Designing a nanobody against Sebaldella nitrogen regulatory protein P-II

Target, nitrogen regulatory protein P-II: MKEVKILFASYLLDTVVSEIKESGVERYLILSKITGQWRKDLKHFDNHVWPGTDSMLLLIVEDEQAQEIVDVVRKIKDDLSDRIALAVIVTPIDAVVF

Starting nanobody, numbered sequentially along the chain: QVQLVESGGGLVQTGGSLRLSCAASGRYLRAYVLGWFRQAPGKEREFVSSIRWSDGSTFYANSVKGRFTISRDNAKNTVYLQMNSLKAEDTAVYYCAADLARGHLELLPELPLYWGQGTQVTVSS

The two are predicted to dock like this:
């Protein structure tokens, strides 16, 4: 099994959730109102200078589905822009209890 | 690849009302801000109003605040501009526009990625 973290600008939340649900993802957690910096010209601090926030989805999925999610994220970036705040991280899981 | 089609323009008397429609189609509409710009003859295109598709947050130019209302219908993928208390200075071609919702709802005229064809609004005195 894999842990998948999808990080993105919060305006993308509905888009990302919709696309991963179409891939058959049923279990996910949303972390909201994240602040930080992607790069010098792309920052989210929820203030007048750097408006906006980021969000993260946390997923626990099988290995094959993790690859499908990576492909979904890559397609979103290709279709919208590779410059948008959107990334995916995949990590193996040694143990998990539900 | 967003497509935008305006309708509802026409001739109306001062103090009258019109409702403009913008039918949107394409992928990832929920990632966009949709808005209205207008251009009077001999003038630069100016921002009128916008709505963020994802949460319905709205913004209005000062010249239309209190008179115009922007709204959306998620089922029809359509954005509306209800224009009340129309004035001669509201005469313009009105354009529907879309950009990614990365920042402020007040859009600069050079930012939108997609534009409609425009619909004429004429306010006679």
């Amino acid at each position: 099994m894999k842990e998948v973290k999808i990080l993105f600008a919060s305006y993308l939340l509905d888009t990302v959730v919709s696309e991963i649900k179409e891939s058959g993802v049923e279990r996910y957690l949303i972390l909201s109102k994240i602040t930080g910096q992607w790069r010098k010209d792309l920052k989210h601090f929820d203030n007048h200078v750097w408006p906006g926030t980021d969000s993260m989805l946390l997923l626990i999925v099988e290995d094959e589905q993790a690859q499908e999610i990576v492909d979904v994220v890559r397609k979103i970036k290709d279709d919208l822009s590779d410059r948008i705040a959107l990334a995916v991280i995949v990590t193996p899981i040694d143990a998990v209890v539900f | 690849q967003v497509q935008l089609v305006e309708s509802g323009g026409g001739l109306v008397q001062t103090g009258g009302s019109l409702r403009l429609s913008c039918a949107a189609s394409g992928r990832y509409l929920r990632a966009y801000v949709l808005g209205w710009f207008r251009q009077a003859p001999g003038k630069e295109r100016e921002f009128v109003s916008s709505i963020r598709w994802s949460d319905g947050s709205t913004f209005y130019a000062n010249s239309v605040k209190g008179r115009f209302t922007i709204s959306r219908d998620n089922a029809k993928n359509t954005v509306y501009l209800q224009m009340n208390s129309l004035k001669a200075e509201d005469t313009a071609v009105y354009y529907c526009a879309a950009d990614l919702a990365r920042g402020h709802l007040e859009l600069l005229p050079e930012l939108p990625l997609y534009w409609g064809q425009g619909t004429q609004v004429t306010v006679s005195s």

All structures and outcomes here are computed, so every verdict on binding is a prediction from a modeled interface.

Variant 1. Asp55→Gly in CDR2, with His104→Gly and Leu108→Pro in CDR3, is predicted to be tolerated, faring about as well as the start. The binder loses the packing of His104 on target Pro51, while its Ser54 gains a hydrogen bond to target Asp14, which Gly55 also grazes. Position 108 has no steady contact either way. Loss and gain may cancel, and the starting design stays.

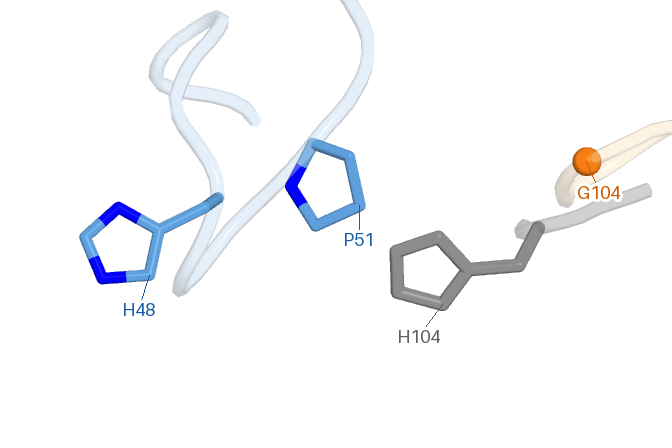
His104→Gly near target His48 and Pro51, with the old side chain gray, the new one orange and target residues blue. Dashes in these pictures mark polar contacts in a single prediction; the discussion ignores those that don't recur across predictions.

Variant 2. Tyr28→Met in CDR1 and Arg102→Glu in CDR3 are together predicted to be advantageous. Met28 gives up the tyrosine's hydrogen bond to target Asp79 but keeps its packing on the helical residues Thr15, Glu19, Ile76, Asp79 and Leu80. Glu102 still lies against target Tyr11, and now also packs on Leu42 and hydrogen-bonds to His44, a natural partner for a carboxylate. Binder Ala31 settles onto target Leu80. Either change could be responsible, and both carry forward into the new best design so far.

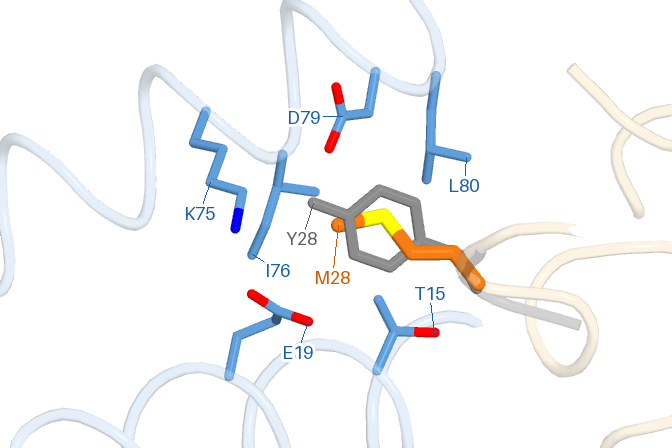
Tyr28→Met among target Thr15, Glu19, Lys75, Ile76, Asp79 and Leu80.

Variant 3. Combining Ala31→Phe, Ser54→Phe and Glu102→Arg is predicted to be severely damaging, and no reliable bound arrangement emerges. Ala31 sat against target Leu80 and Ser54 skimmed Tyr11 and Asp14, places where phenyl rings may not fit. Arg102 also removes the carboxylate that bonded to target His44. All three changes are dropped.

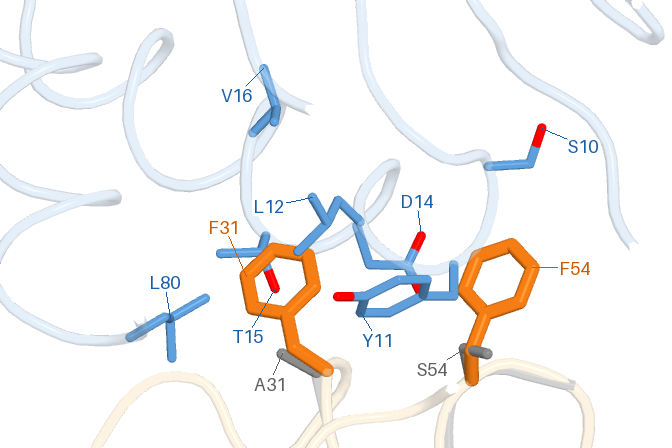
Ala31→Phe and Ser54→Phe laid onto the earlier design's pose, near target Tyr11, Asp14 and Leu80.

Variant 4. Heavy damage is predicted for Arg30→Asn, Ala31→Tyr and Leu100→Glu. The model cannot place this binder with confidence, so only the old contacts offer clues. In the best design so far, Arg30 forms a salt bridge with target Asp14, while Ala31 and Leu100 both pack on Leu80. A bulky ring and a charge beside that leucine plausibly spoil a snug nonpolar contact.

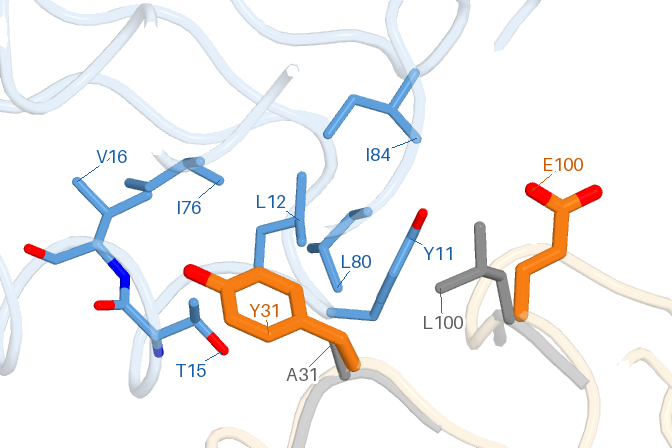
Leu100→Glu and Ala31→Tyr laid onto the earlier design's pose, near target Tyr11, Ile76, Leu80 and Ile84.

Variant 5. The pair Tyr32→Trp and Leu100→Phe is predicted to be very damaging, leaving the binding geometry uncertain. Both original residues pack on target Leu80, one from CDR1 and one from CDR3. The replacements are hydrophobic but larger, which suggests that space around this leucine is limited. Neither is kept.

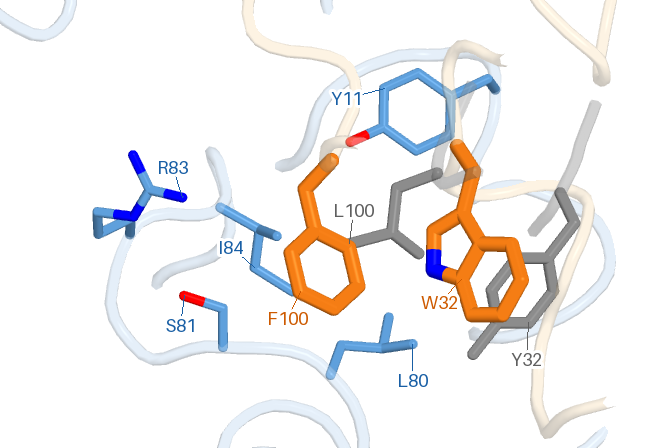
Leu100→Phe and Tyr32→Trp near target Tyr11, Leu80, Ser81, Arg83 and Ile84.

Variant 6. Met28→Phe, Ala31→Gly, Ala101→Gly and Glu102→Asp are jointly predicted to be highly damaging, with no trustworthy model of the complex. The glycines remove methyl groups from residues that rested on target Leu80 and Tyr11, and may loosen both loops. Aspartate keeps the charge at 102 but may be too short to reach target His44, while Phe28 replaces a flexible chain with a rigid ring. The blame cannot be divided, and variant 2 remains the best design so far.

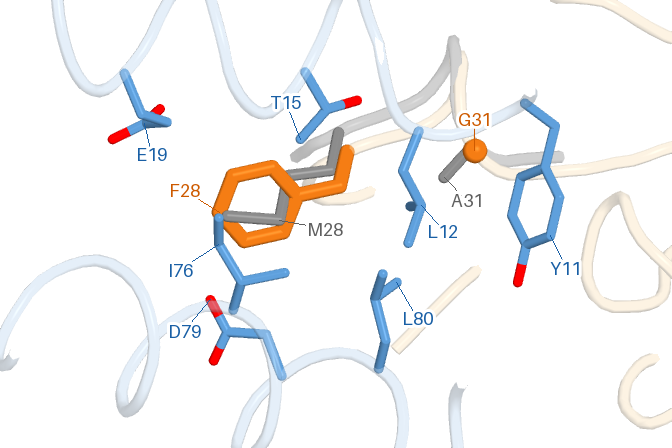
Met28→Phe and Ala31→Gly near target Tyr11, Thr15, Glu19, Ile76, Asp79 and Leu80.

Variant 7. With Arg30→Ser, His104→Gly and Leu108→Arg, the predicted effect is advantageous. Position 30 trades its salt bridge with target Asp14 for a hydrogen bond to neighboring Thr15. Gly104 gives up the packing on target Pro51, and Arg108, like the leucine, makes no lasting contact. A short hydroxyl side chain may suit this helix surface better than a long, mobile arginine, but the contacts do not clearly explain the gain. All three changes enter the best design so far.

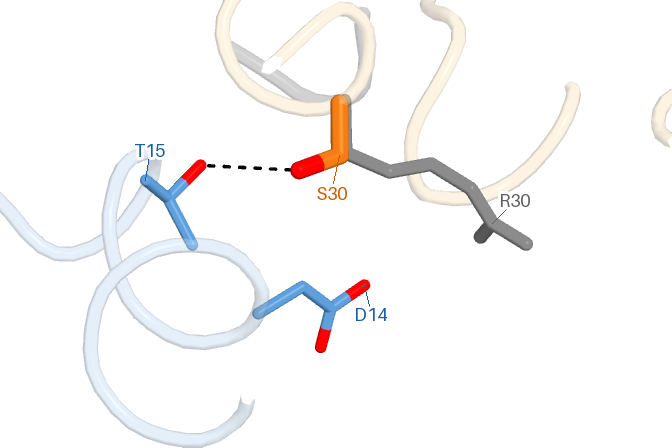
Arg30→Ser beside target Asp14 and Thr15.

Variant 8. Leu34→Met in CDR1 plus Leu100→Val in CDR3 is predicted to be damaging. Val100 keeps the contact with target Leu80 and adds Ser81 and Ile84 in the following loop. Binder Asp99 gains a salt bridge with target Arg83, and Glu102 a hydrogen bond to Tyr11. These additions do not account for the decline. Position 34 stays off the target, so any cost there would presumably come through the nanobody's own packing. The pair is set aside.

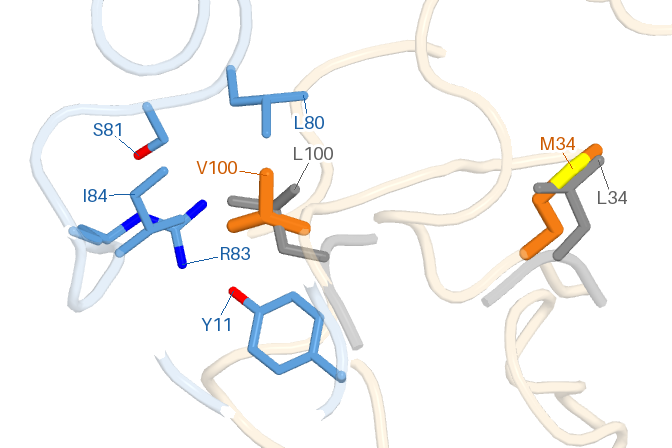
Leu100→Val and Leu34→Met, shown with target Tyr11, Leu80, Ser81, Arg83 and Ile84.

Variant 9. The set Val33→Ile, Leu100→Val, Gly104→His and Leu111→Gln is predicted to be advantageous. Val100 again packs on target Leu80, Ser81 and Ile84, and the salt bridge from binder Asp99 to target Arg83 returns. His104 recovers its packing on Pro51, Gln111 brushes Arg83, and Ile33 has no steady contact. Since Val100 makes the same contacts as in variant 8, the accompanying changes probably decide the difference. This becomes the best design so far, with all four retained.

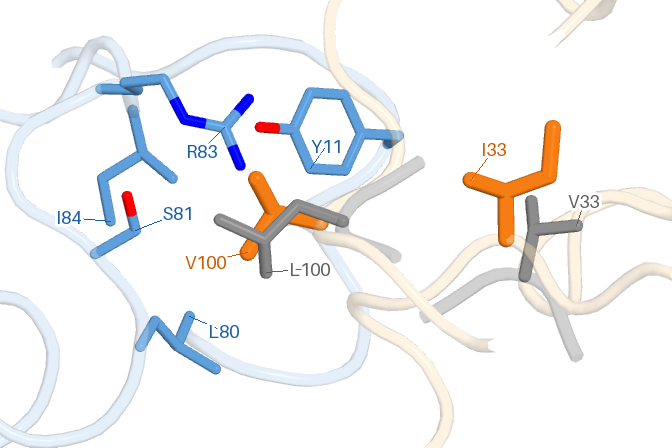
Leu100→Val and Val33→Ile, shown with target Tyr11, Leu80, Ser81, Arg83 and Ile84.

Variant 10. Introducing Ala31→Pro, Ser54→Tyr and Leu113→Pro is predicted to be severely damaging, and the binder finds no convincing placement. Ala31 packed on target Leu80, Ser54 on Tyr11, and Leu113 lightly touched Leu80, Ser81 and Arg83. Prolines restrict the backbone and could reshape CDR1 and CDR3, while a ring at 54 may crowd target Tyr11. None is adopted.

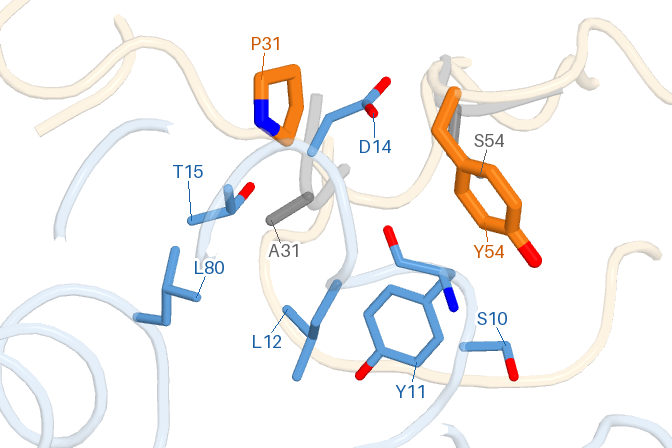
Ala31→Pro and Ser54→Tyr laid onto the earlier design's pose, near target Tyr11, Asp14 and Leu80.

Variant 11. Two CDR3 changes, Ala101→Gly and Gly103→Thr, are predicted to be strongly damaging. Gly101 replaces packing on target Tyr11 with a backbone hydrogen bond. Thr103 only grazes Pro51, as the glycine did, along with His44. Binder Val100 picks up Tyr11 but leaves Ser81, the Asp99 salt bridge to Arg83 breaks, and His104 comes off Pro51. Such scattered losses suggest that the whole loop shifts, so its shape may depend on these small residues. Both changes are discarded.

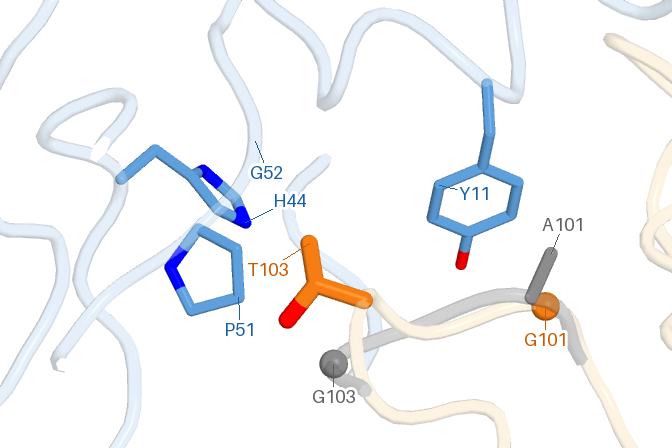
Gly103→Thr and Ala101→Gly near target Tyr11, His44, Pro51 and Gly52.

Variant 12. In CDR1, Arg27→Gly and Ser30→Pro are predicted to do great damage, yielding no dependable complex. Arg27 formed salt bridges with target Glu19 and Asp79, despite lying near the like charge of Lys75, and Ser30 hydrogen-bonded to Thr15. Neither replacement has a side chain able to make those bonds, so the loop probably loses its polar hold on the helices. Variant 9 remains the best design so far.

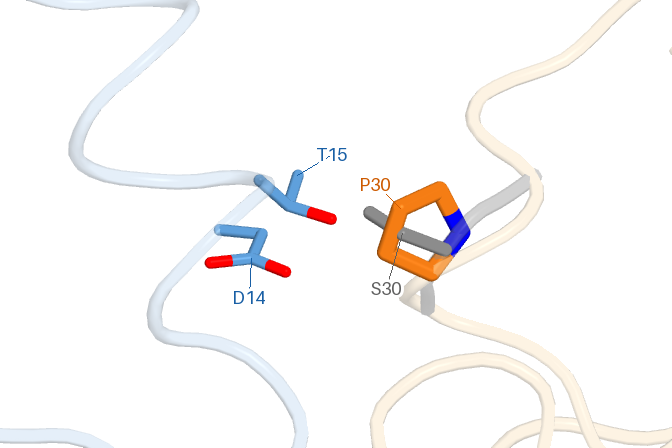
Ser30→Pro laid onto the earlier design's pose, beside target Asp14 and Thr15.

Variant 13. Asp99→Ser with Leu113→Ile, both in CDR3, is predicted to be very damaging. The short, neutral serine loses the salt bridge to target Arg83, and Ile113 loses the leucine's light contacts with Leu80, Ser81 and Arg83. Binder Val100 moves off Ser81 and Ile84 and onto Tyr11. The salt bridge may help hold CDR3 against this target loop, although its loss is not tested alone. The pair is not kept.

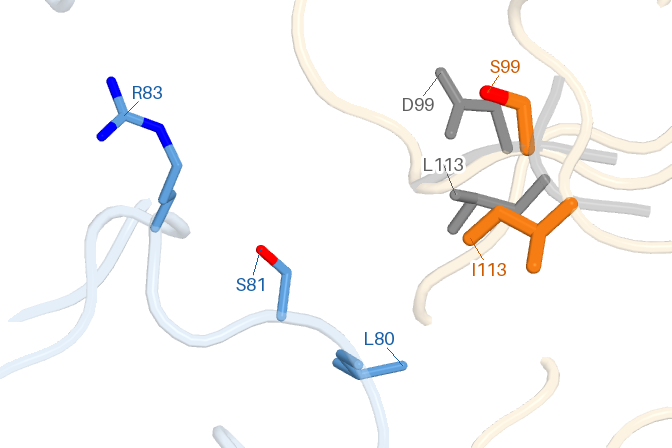
Leu113→Ile and Asp99→Ser near target Leu80, Ser81 and Arg83.

Variant 14. For Ser54→Lys, Ala101→Trp, Glu102→Tyr and His104→Asp, the prediction is severely damaging, and the binder's position is unresolved. Ser54, Ala101 and Glu102 all packed on target Tyr11, so enlarging them together probably overfills that area. The changes also remove the glutamate that bonded to target His44 and put a charge where His104 lay on nonpolar Pro51. None carries forward.

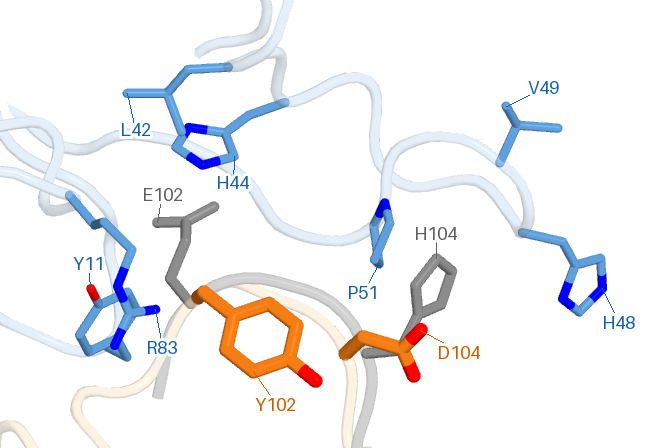
Glu102→Tyr and His104→Asp laid onto the earlier design's pose, near target Tyr11, Leu42, His44 and Pro51.

Variant 15. Ala101→Tyr, Glu102→Tyr and Gly103→Met are predicted to be highly damaging as a group. Tyr101 packs on target Tyr11 and adds a backbone hydrogen bond, and Met103 reaches Leu42 and Trp50. However, Tyr102 abandons Tyr11, Leu42 and His44 for Arg83 and Ile84. Binder Asp99 loses its salt bridge to Arg83, and Val100 its packing on Ser81 and Ile84. The large side chains appear to displace more valuable contacts than they add, and they are dropped.

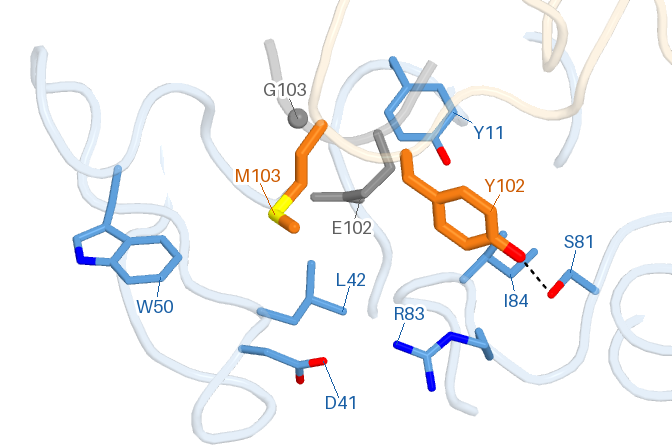
Glu102→Tyr and Gly103→Met near target Tyr11, Leu42, Trp50, Arg83 and Ile84.

Variant 16. Pairing Met28→Phe with Ser30→Pro is predicted to be strongly damaging. Phe28 covers the methionine's patch of target Thr15, Ile76, Asp79 and Leu80, plus Glu19, while Pro30 loses the hydrogen bond to Thr15 and only skims it and Tyr11. Binder Arg27 now packs on target Lys75, and Val100 leaves Ser81. With packing at 28 preserved, the proline is the likelier cause, though neither change is isolated. Both are set aside.

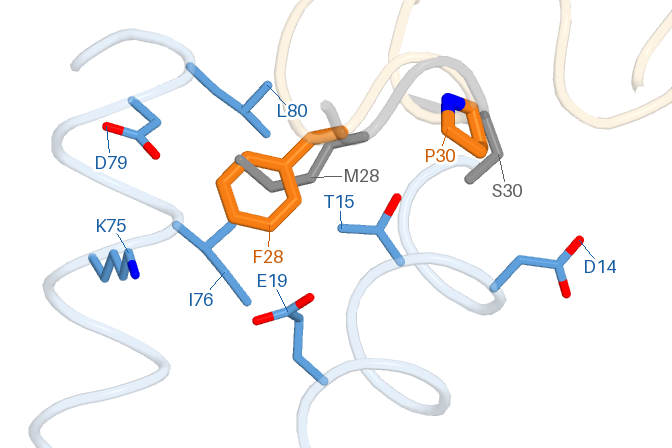
Met28→Phe and Ser30→Pro near target Asp14, Thr15, Glu19, Lys75, Ile76, Asp79 and Leu80.

The best design overall is variant 9, which has a confidently modeled interface and is predicted to bind far better than the start. It carries Tyr28→Met, Arg30→Ser, Val33→Ile, Leu100→Val, Arg102→Glu, Leu108→Arg and Leu111→Gln.

Final sequence: QVQLVESGGGLVQTGGSLRLSCAASGRMLSAYILGWFRQAPGKEREFVSSIRWSDGSTFYANSVKGRFTISRDNAKNTVYLQMNSLKAEDTAVYYCAADVAEGHLELRPEQPLYWGQGTQVTVSS

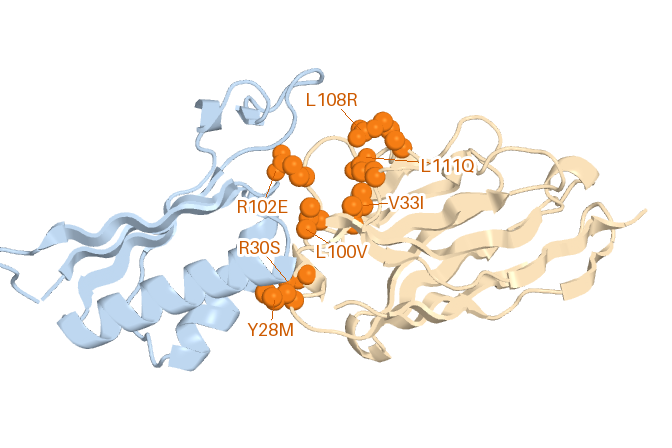
The whole final complex, with the target pale blue, the binder pale orange and side chains that differ from the start as orange spheres.

Against this target, the predictions favor close, modestly sized nonpolar contacts around Leu80 and Tyr11. Binder Met28, Ala31, Tyr32 and Val100 gather on Leu80, while small Ser54 and Ala101 rest on Tyr11. Polar partners complete the interface: binder Arg27 for target Glu19 and Asp79, a hydroxyl at 30 for Thr15, an acid at 99 for Arg83, and glutamate at 102 for His44. Binder His104 packs on Pro51, but designs can fare well without it.

The predictions disfavor bulky residues at binder positions 31, 54 and 101, larger rings at 32 and 100, prolines at 30 and 31, and replacing Ala101 or Gly103 in the middle of CDR3. Because changes always came in groups, these preferences are inferences from combinations. Extra contacts alone do not ensure better predicted binding, and the favored designs keep both CDR1 and CDR3 seated on the target.